Fitting an antibody Fv to a Streptomyces helix-turn-helix domain

The site poses a mixed chemical problem: acidic and basic side chains lie close to a hydrophobic patch and a loop with exposed backbone carbonyls. A binder has to cover the patch while offering partners to the polar groups around it. The target is the XRE-family HTH domain of a DNA-binding transcriptional regulator from Streptomyces.

Target sequence: MDGASIRELRHSRGMTQEEFAAAVGTSRFMVNRWEAGVHRPNLESLKKIAQATGKPLGEIVEEVKK

Starting Fv: VH: EVQLVQSGAEVKKPGESLNISCKASGYTFTSNYIAWVRQLPGKGLEWMGIINPEFSRARYSPSFQGQVTISADKSISTAYLQWRSLKASDSAVYYCARATPLQYALDLWGRGTLVTVSS VL: QSVLTQPPSVSGAPGQRVTISCAGSSSNIGAGYYVYWYQQLPGTAPKLLIYGVSNRPSGVPDRFSGSKSGTSASLAITGLQAEDEADYYCQSVDVSLPTGGVFGTGTKVTVL

Predicted structure:
Amino acid sequence: MDGASIRELRHSRGMTQEEFAAAVGTSRFMVNRWEAGVHRPNLESLKKIAQATGKPLGEIVEEVKK
Amino acid sequence: EVQLVQSGAEVKKPGESLNISCKASGYTFTSNYIAWVRQLPGKGLEWMGIINPEFSRARYSPSFQGQVTISADKSISTAYLQWRSLKASDSAVYYCARATPLQYALDLWGRGTLVTVSS
Amino acid sequence: QSVLTQPPSVSGAPGQRVTISCAGSSSNIGAGYYVYWYQQLPGTAPKLLIYGVSNRPSGVPDRFSGSKSGTSASLAITGLQAEDEADYYCQSVDVSLPTGGVFGTGTKVTVL
Repeated sequence: MDGASIRELRHSRGMTQEEFAAAVGTSRFMVNRWEAGVHRPNLESLKKIAQATGKPLGEIVEEVKK
Repeated sequence: EVQLVQSGAEVKKPGESLNISCKASGYTFTSNYIAWVRQLPGKGLEWMGIINPEFSRARYSPSFQGQVTISADKSISTAYLQWRSLKASDSAVYYCARATPLQYALDLWGRGTLVTVSS
Repeated sequence: QSVLTQPPSVSGAPGQRVTISCAGSSSNIGAGYYVYWYQQLPGTAPKLLIYGVSNRPSGVPDRFSGSKSGTSASLAITGLQAEDEADYYCQSVDVSLPTGGVFGTGTKVTVL
């Protein structure tokens, strides 16, 4: 999942970066870096994001690898 | 033990104000959101809005924006739904429900508050 | 506003299979979001019946199953029983409505 997709997910939930960070268990700083494409989410964060999108974690992980 | 307890039924007249409550117990109130859901007599469920009690940040469905106020007091684990001026068309059952932050799944429901507005 | 469309009613005899459709759009189910189902027995609050498309909470019989494909979702009830007579609602998220969820129009299941 790339940074633009993370930002779109967050916006679809009407969340601030701070709210989204709390929901996935990270900092607002890290969410900002994910959305900018500077860092990749870790596995725990990808699990939370997968639950929100309705996609299996395996599909999310495979998409990132490409 | 994990529950949402809503305030009791209300009988009101048009133009009156109203504040109904939803008290959470058995879980960390600020770890989840509270949604309010209206059900008009004989009709389906309508999503009114949602509040994040950690930041006291409410968001409303378009048809309810400006019609009601959603608030929370995290010191007493309670969410509120408030009207400044009731209309007869506000007669309904109002549910509060716990919403998961990312999925907005409604995994815990109050029993509902019947509001009757008659002229 | 965005609405998930369900048939107003479905019916079946005891032991039969019924399905309830939930027709969405590219802004909700078609965007890949989960679908939740709620059962509302007469005179009671709704309860979560299916979460995450196809998962059942504890206490929900395995004769209830959910699925989704494209822009639509479906709830199936096999081995229909008298106590299944209730209203059923689907729910999802819509990218155009960042206020939380959007409900389906509701389906009354009648057991003949």

All structures and outcomes here come from computational prediction, not from an assay. H: and L: mark the binder's heavy and light chains, each numbered sequentially, and unprefixed residues belong to the target. Each mutant is compared with the parent sequence, the best design so far.

The first mutant is L:V93I/L:L97P, both in CDR-L3. L:V93 rests against R13, while L:L97 has no steady contact. Predicted affinity is essentially unchanged, and the parent sequence stays. Isoleucine keeps the R13 contact and proline makes none, so the extra methylene appears to fit. Elsewhere, L:Y33 packs against S12 and L:Y34 gains a hydrogen bond to the Q51 backbone, without evident benefit.

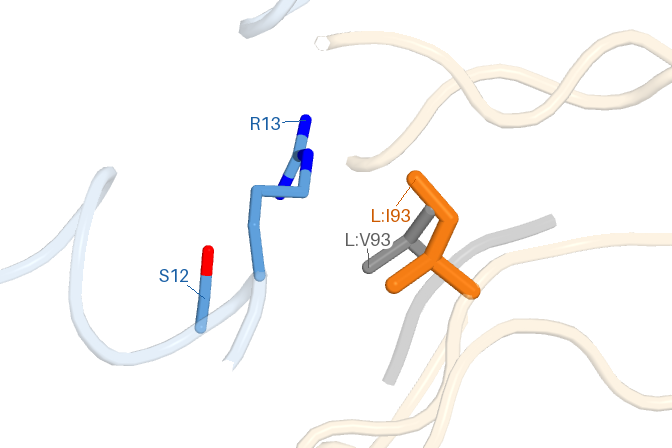
L:V93I beside S12 and R13, with the old side chain gray, the new one orange and target residues blue. In every panel, a dashed line is a polar contact in that particular model; the text goes by what most predictions agree on, which may be fewer bonds.

In H:R57K/L:Y33W, both original residues are well connected. H:R57 in CDR-H2 forms a salt bridge with E19, hydrogen-bonds to the G14 backbone and lies against T16. L:Y33 in CDR-L1 hydrogen-bonds to S12, contacts R13 and pairs backbones with T53. The mutant ranks far worse, with no reliable bound structure. Lysine keeps the charge but may be unable to bridge E19 and G14 as a guanidinium does, although this pair alone cannot assign blame.

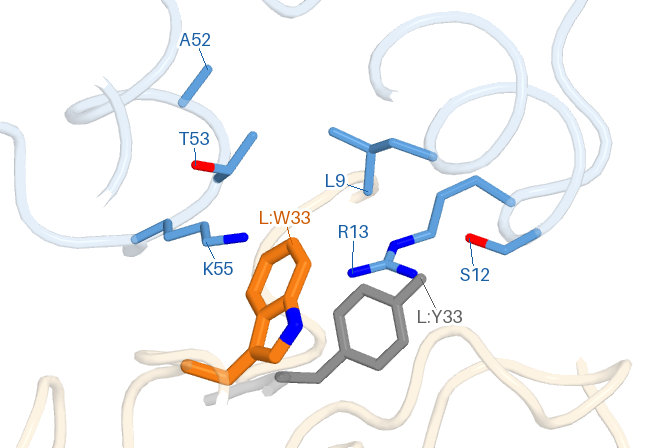
L:Y33W with L9, S12, R13, A52, T53 and K55.

H:L102I/L:Y33W pairs the same tryptophan with a change in CDR-H3, where H:L102 sits among M15, F20, A23 and A52 and hydrogen-bonds to R13 through its backbone. It ranks about level with the parent sequence and is not kept. Isoleucine loses that bond but holds the patch and adds T53, and H:P101 reaches A23. Tryptophan gives up the tyrosine's hydrogen bonds and lies against L9 and R13. Its tolerance here points to H:R57K as the likelier cause of the previous loss.

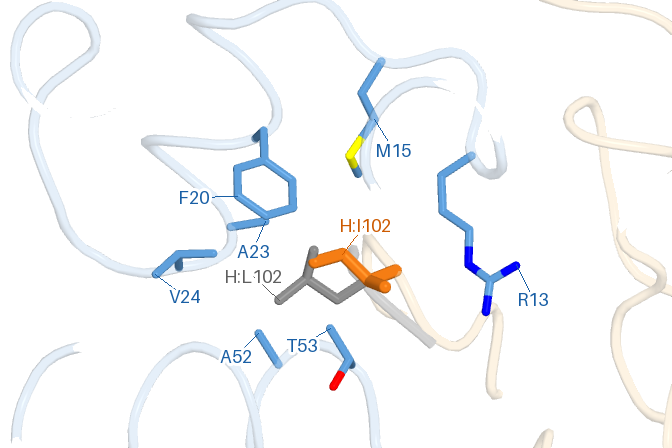
H:L102I with R13, M15, F20, A23, V24, A52 and T53.

H:N52K/H:R59H changes two hydrogen-bond donors in CDR-H2. H:N52 binds E19, and H:R59 binds the backbone of R13 and G14. Predicted affinity decreases sharply, and the complex cannot be modelled with confidence. Histidine is probably too short to reach both carbonyls, while lysine, despite a charge that suits E19, may crowd a space fitted to asparagine.

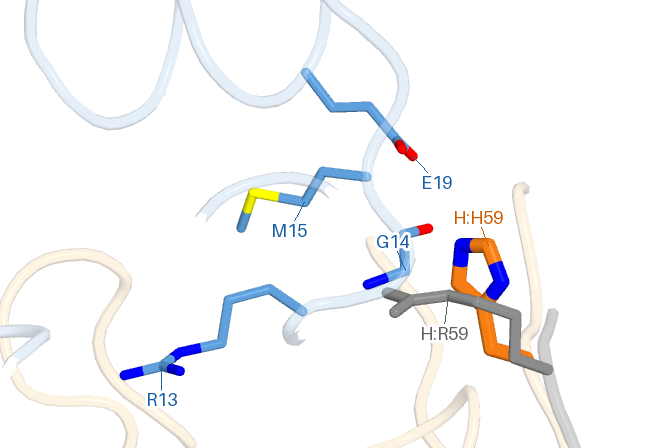
H:R59H laid onto the earlier design's pose, with R13, G14, M15 and E19.

H:Y104F/L:Y33D replaces two tyrosines that flank R13. H:Y104 in CDR-H3 leans on it and hydrogen-bonds to its backbone, and L:Y33 touches S12, R13 and T53. This mutant is a better predicted binder and becomes the parent sequence. Phenylalanine keeps the ring against R13, and aspartate trades the tyrosine's contacts for a salt bridge to it. Charge pairing is a plausible source of the gain, but neither mutation is tested alone.

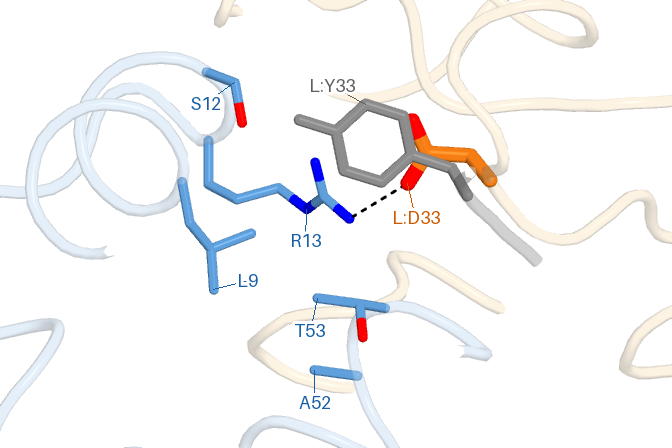
L:Y33D with L9, S12, R13, A52 and T53.

Next comes H:F55R/L:D94H. H:F55 in CDR-H2 lies across E18 and E19, and L:D94 in CDR-L3 only grazes S12. The pair ranks far worse and leaves the binding mode uncertain. Arginine looks like a natural partner for two glutamates, but the flat ring may matter more as a cover for their aliphatic stems. Removing L:D94 could also disturb its own loop.

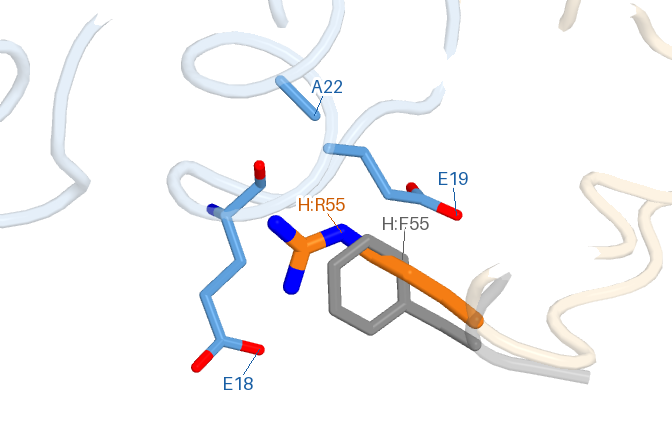
H:F55R laid onto the earlier design's pose, with E18, E19 and A22.

H:L102W/H:F104N alters the leucine in the hydrophobic patch and the ring against R13. The result is a much poorer predicted binder, for which no dependable complex emerges. Tryptophan may be too large for a space that accepts leucine or isoleucine, and asparagine offers R13 much less surface. Either could account for the loss.

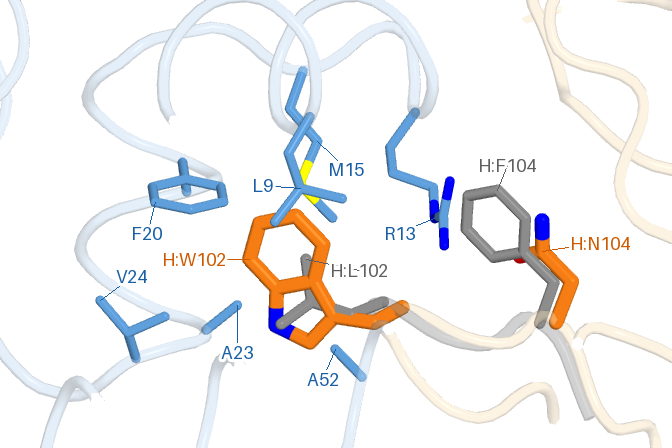
H:L102W/H:F104N laid onto the earlier design's pose, with L9, R13, M15, F20, A23, V24 and A52.

H:R57Y/L:D33N substitutes neutral residues at two salt bridges, H:R57 to E19 and L:D33 to R13. Predicted affinity decreases steeply, and the placement of the Fv becomes unreliable. Since earlier designs dock with uncharged residues at L:33, the arginine is the stronger suspect. Both of its replacements now coincide with large losses.

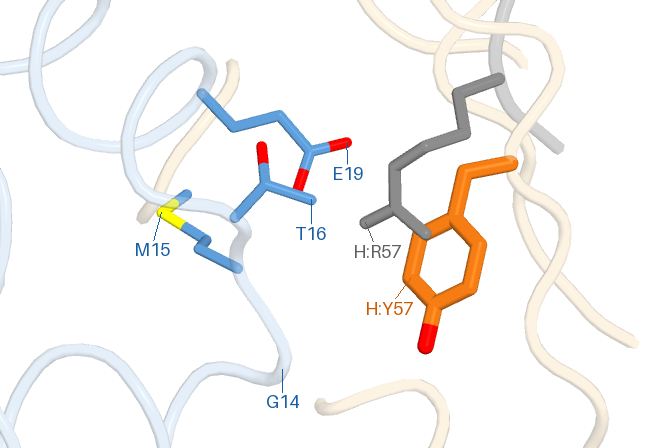
H:R57Y with G14, M15, T16 and E19.

H:F55H/L:V95T puts more polar residues in place of the ring over E18 and E19 and the CDR-L3 valine against S12. It ranks worse. Threonine still touches S12, but histidine retains only E18. H:R57 also stops packing against E19, and L:P98 loses contact with G14. The smaller ring may leave the arrangement around E19 less well supported.

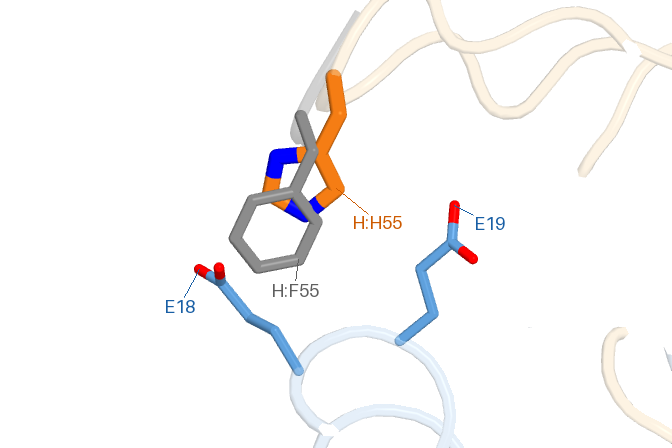
H:F55H with E18 and E19.

H:E54D/L:Y34D introduces two aspartates. H:E54 in CDR-H2 has no steady contact, whereas L:Y34 in CDR-L1 rests on G54. Predicted affinity decreases. H:D54 remains out of contact, and L:D34 merely brushes T53. Losing the aromatic cover over G54 is the simplest explanation, since a short carboxylate offers little to a glycine.

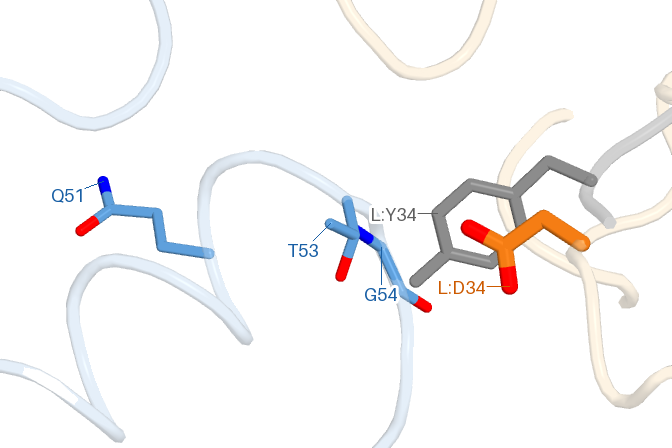
L:Y34D with Q51, T53 and G54.

H:E54R/H:T100K places positive charges in CDR-H2 and CDR-H3, at positions where neither old residue steadily touches the target. The mutant ranks better and takes over as the parent sequence. H:R54 reaches A22, while H:K100 makes no steady contact. L:Y34 gains K55, and H:N52 loses some packing against E19. Reversing a negative charge near E18 and E19 could help even without a salt bridge, though the lysine's share is unknown.

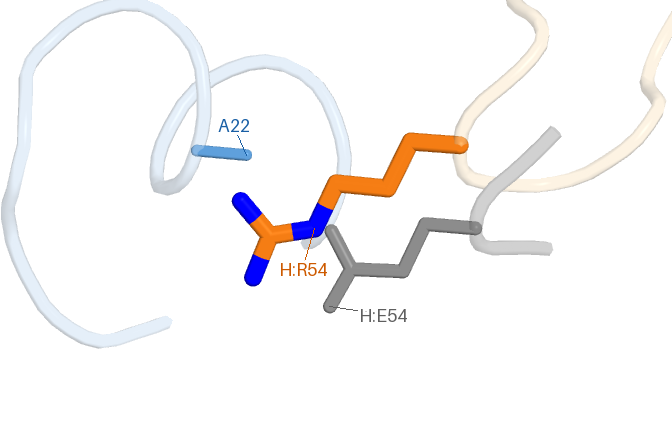
H:E54R with A22.

H:R54I/L:V93W exchanges that arginine on A22 and the valine on R13 for hydrophobic residues. It is a poorer predicted binder. Isoleucine hardly reaches A22, and tryptophan swaps the R13 contact for a hydrogen bond to the S12 backbone. H:N52 regains its packing against E19. The new interactions apparently fail to repay the lost reach, charge or R13 packing.

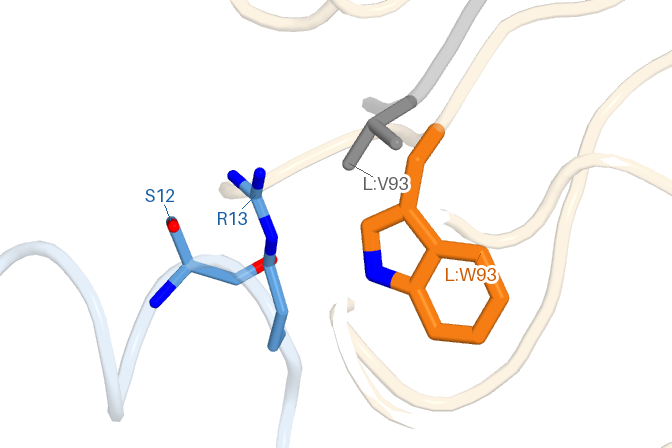
L:V93W with S12 and R13.

H:R59S/L:V93L changes the arginine that holds the R13 and G14 backbone, along with the valine against R13. It ranks far below the parent sequence, and no trustworthy structure results. Serine cannot span the distance that arginine does. Because L:93 accommodates even tryptophan without losing the pose, H:R59S seems the likelier cause, although leucine is not tested separately.

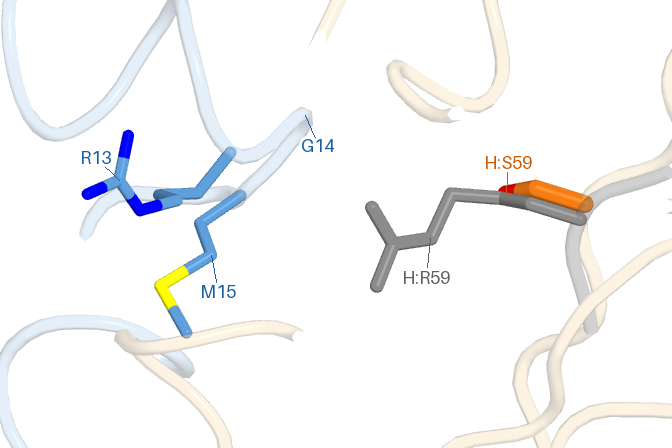
H:R59S with R13, G14 and M15.

H:A105I/L:V93I enlarges a CDR-H3 alanine with no steady target contact and revisits the valine beside R13. Predicted affinity increases, and both mutations enter the parent sequence. L:I93 keeps the R13 contact and H:I105 makes none, so the contacts do not explain the gain. L:V93I was part of a neutral mutant earlier, which hints that H:I105 helps, perhaps by bracing its loop, but the background has changed since then.

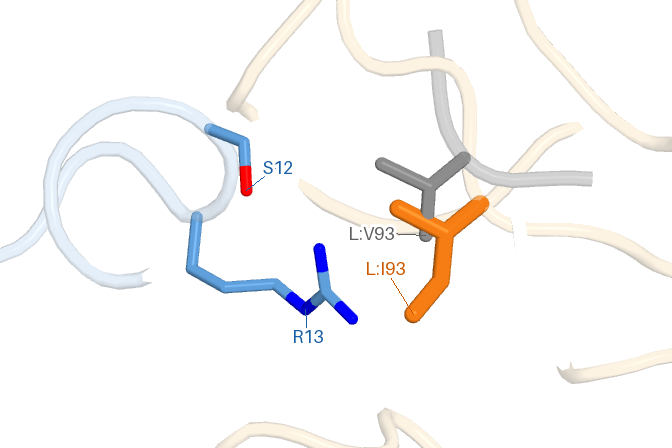
L:V93I with S12 and R13.

H:F55Y/H:L102F adds a hydroxyl to the ring over E18 and E19 and an aromatic ring to the position among M15, F20, A23 and A52. This mutant ranks worse. Tyrosine keeps both glutamates, and phenylalanine keeps the leucine's contacts while adding L9, V24 and T53. However, H:Y33 in CDR-H1 loses M15. The larger residue may push its neighbours out of place, so touching more residues need not mean a better fit. The hydroxyl may also carry a cost.

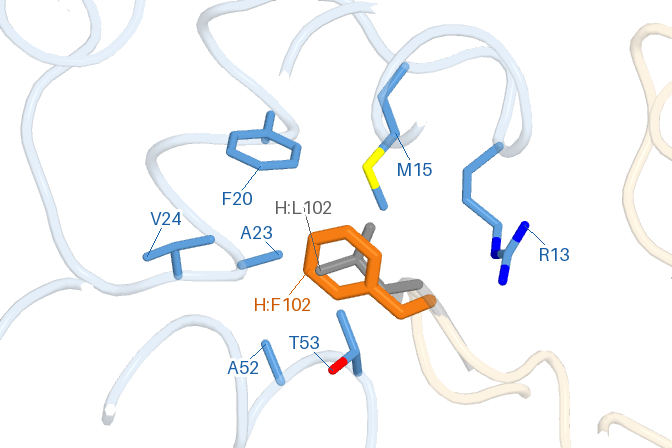
H:L102F with R13, M15, F20, A23, V24, A52 and T53.

H:Y33N/H:L102K replaces two residues that share M15, the CDR-H1 tyrosine and the leucine in the patch. It is a far poorer predicted binder, with no well-defined complex. Asparagine probably leaves M15 uncovered, and lysine would bring a charge into nonpolar surroundings at a considerable desolvation cost.

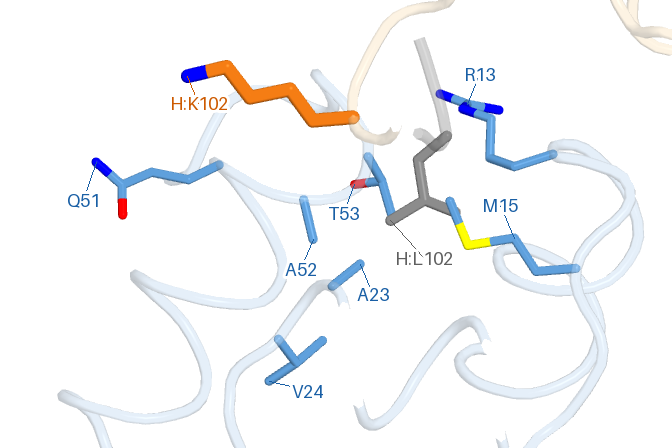
H:L102K with R13, M15, A23, V24, Q51, A52 and T53.

H:F55W/H:R59L enlarges the ring over E18 and E19 and makes the backbone-binding arginine aliphatic. Predicted affinity decreases greatly. Tryptophan keeps both glutamates and reaches A22, which H:R54 loses. Leucine still touches G14 but cannot make the hydrogen bonds to R13 and G14. Their loss is the likely main cost, consistent with the histidine and serine mutants at H:59.

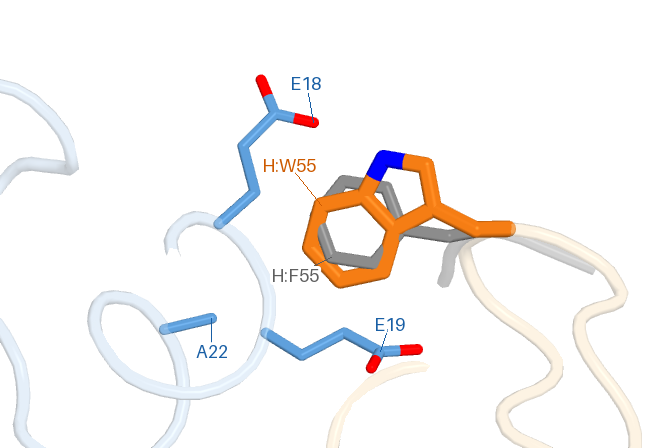
H:F55W with E18, E19 and A22.

The best design overall carries H:E54R/H:T100K/H:Y104F/H:A105I/L:Y33D/L:V93I. It ranks far better than the start, and its interface is predicted with confidence. In this model L:D33 forms its salt bridge with K55 instead of R13, so it seems to have two possible basic partners. H:Q103, which began against Q51, now hydrogen-bonds to the A52 backbone and touches T53.

Final Fv: VH: EVQLVQSGAEVKKPGESLNISCKASGYTFTSNYIAWVRQLPGKGLEWMGIINPRFSRARYSPSFQGQVTISADKSISTAYLQWRSLKASDSAVYYCARAKPLQFILDLWGRGTLVTVSS VL: QSVLTQPPSVSGAPGQRVTISCAGSSSNIGAGDYVYWYQQLPGTAPKLLIYGVSNRPSGVPDRFSGSKSGTSASLAITGLQAEDEADYYCQSIDVSLPTGGVFGTGTKVTVL

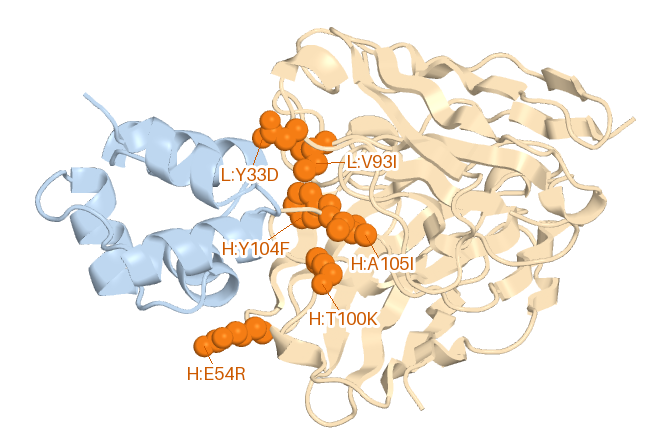
The whole final complex, with the target pale blue, the binder pale orange and side chains that differ from the start as orange spheres.

The predictions favor a binder that grips the R13–G14 backbone and E19 with arginines at H:57 and H:59, supported by asparagine at H:52. The patch of M15, F20, A23 and A52 suits a medium aliphatic residue at H:102, leucine or isoleucine, with H:Y33 covering M15. Phenylalanine is the preferred ring at H:55 over E18 and E19. Around R13, the models favor an aromatic residue at H:104 and valine or isoleucine at L:93, with L:Y34 retained near G54.

At the rim, they favor complementary charge: aspartate at L:33 near R13 and K55, and arginine at H:54 on the acidic side. H:K100 and H:I105 accompany gains without steady target contacts. Since every mutation is tested in a pair, these individual preferences remain inferences. The predictions argue against replacing H:R57 or H:R59, putting bulk or charge at H:102, and trading the rings at H:33, H:55, H:104 or L:34 for polar side chains.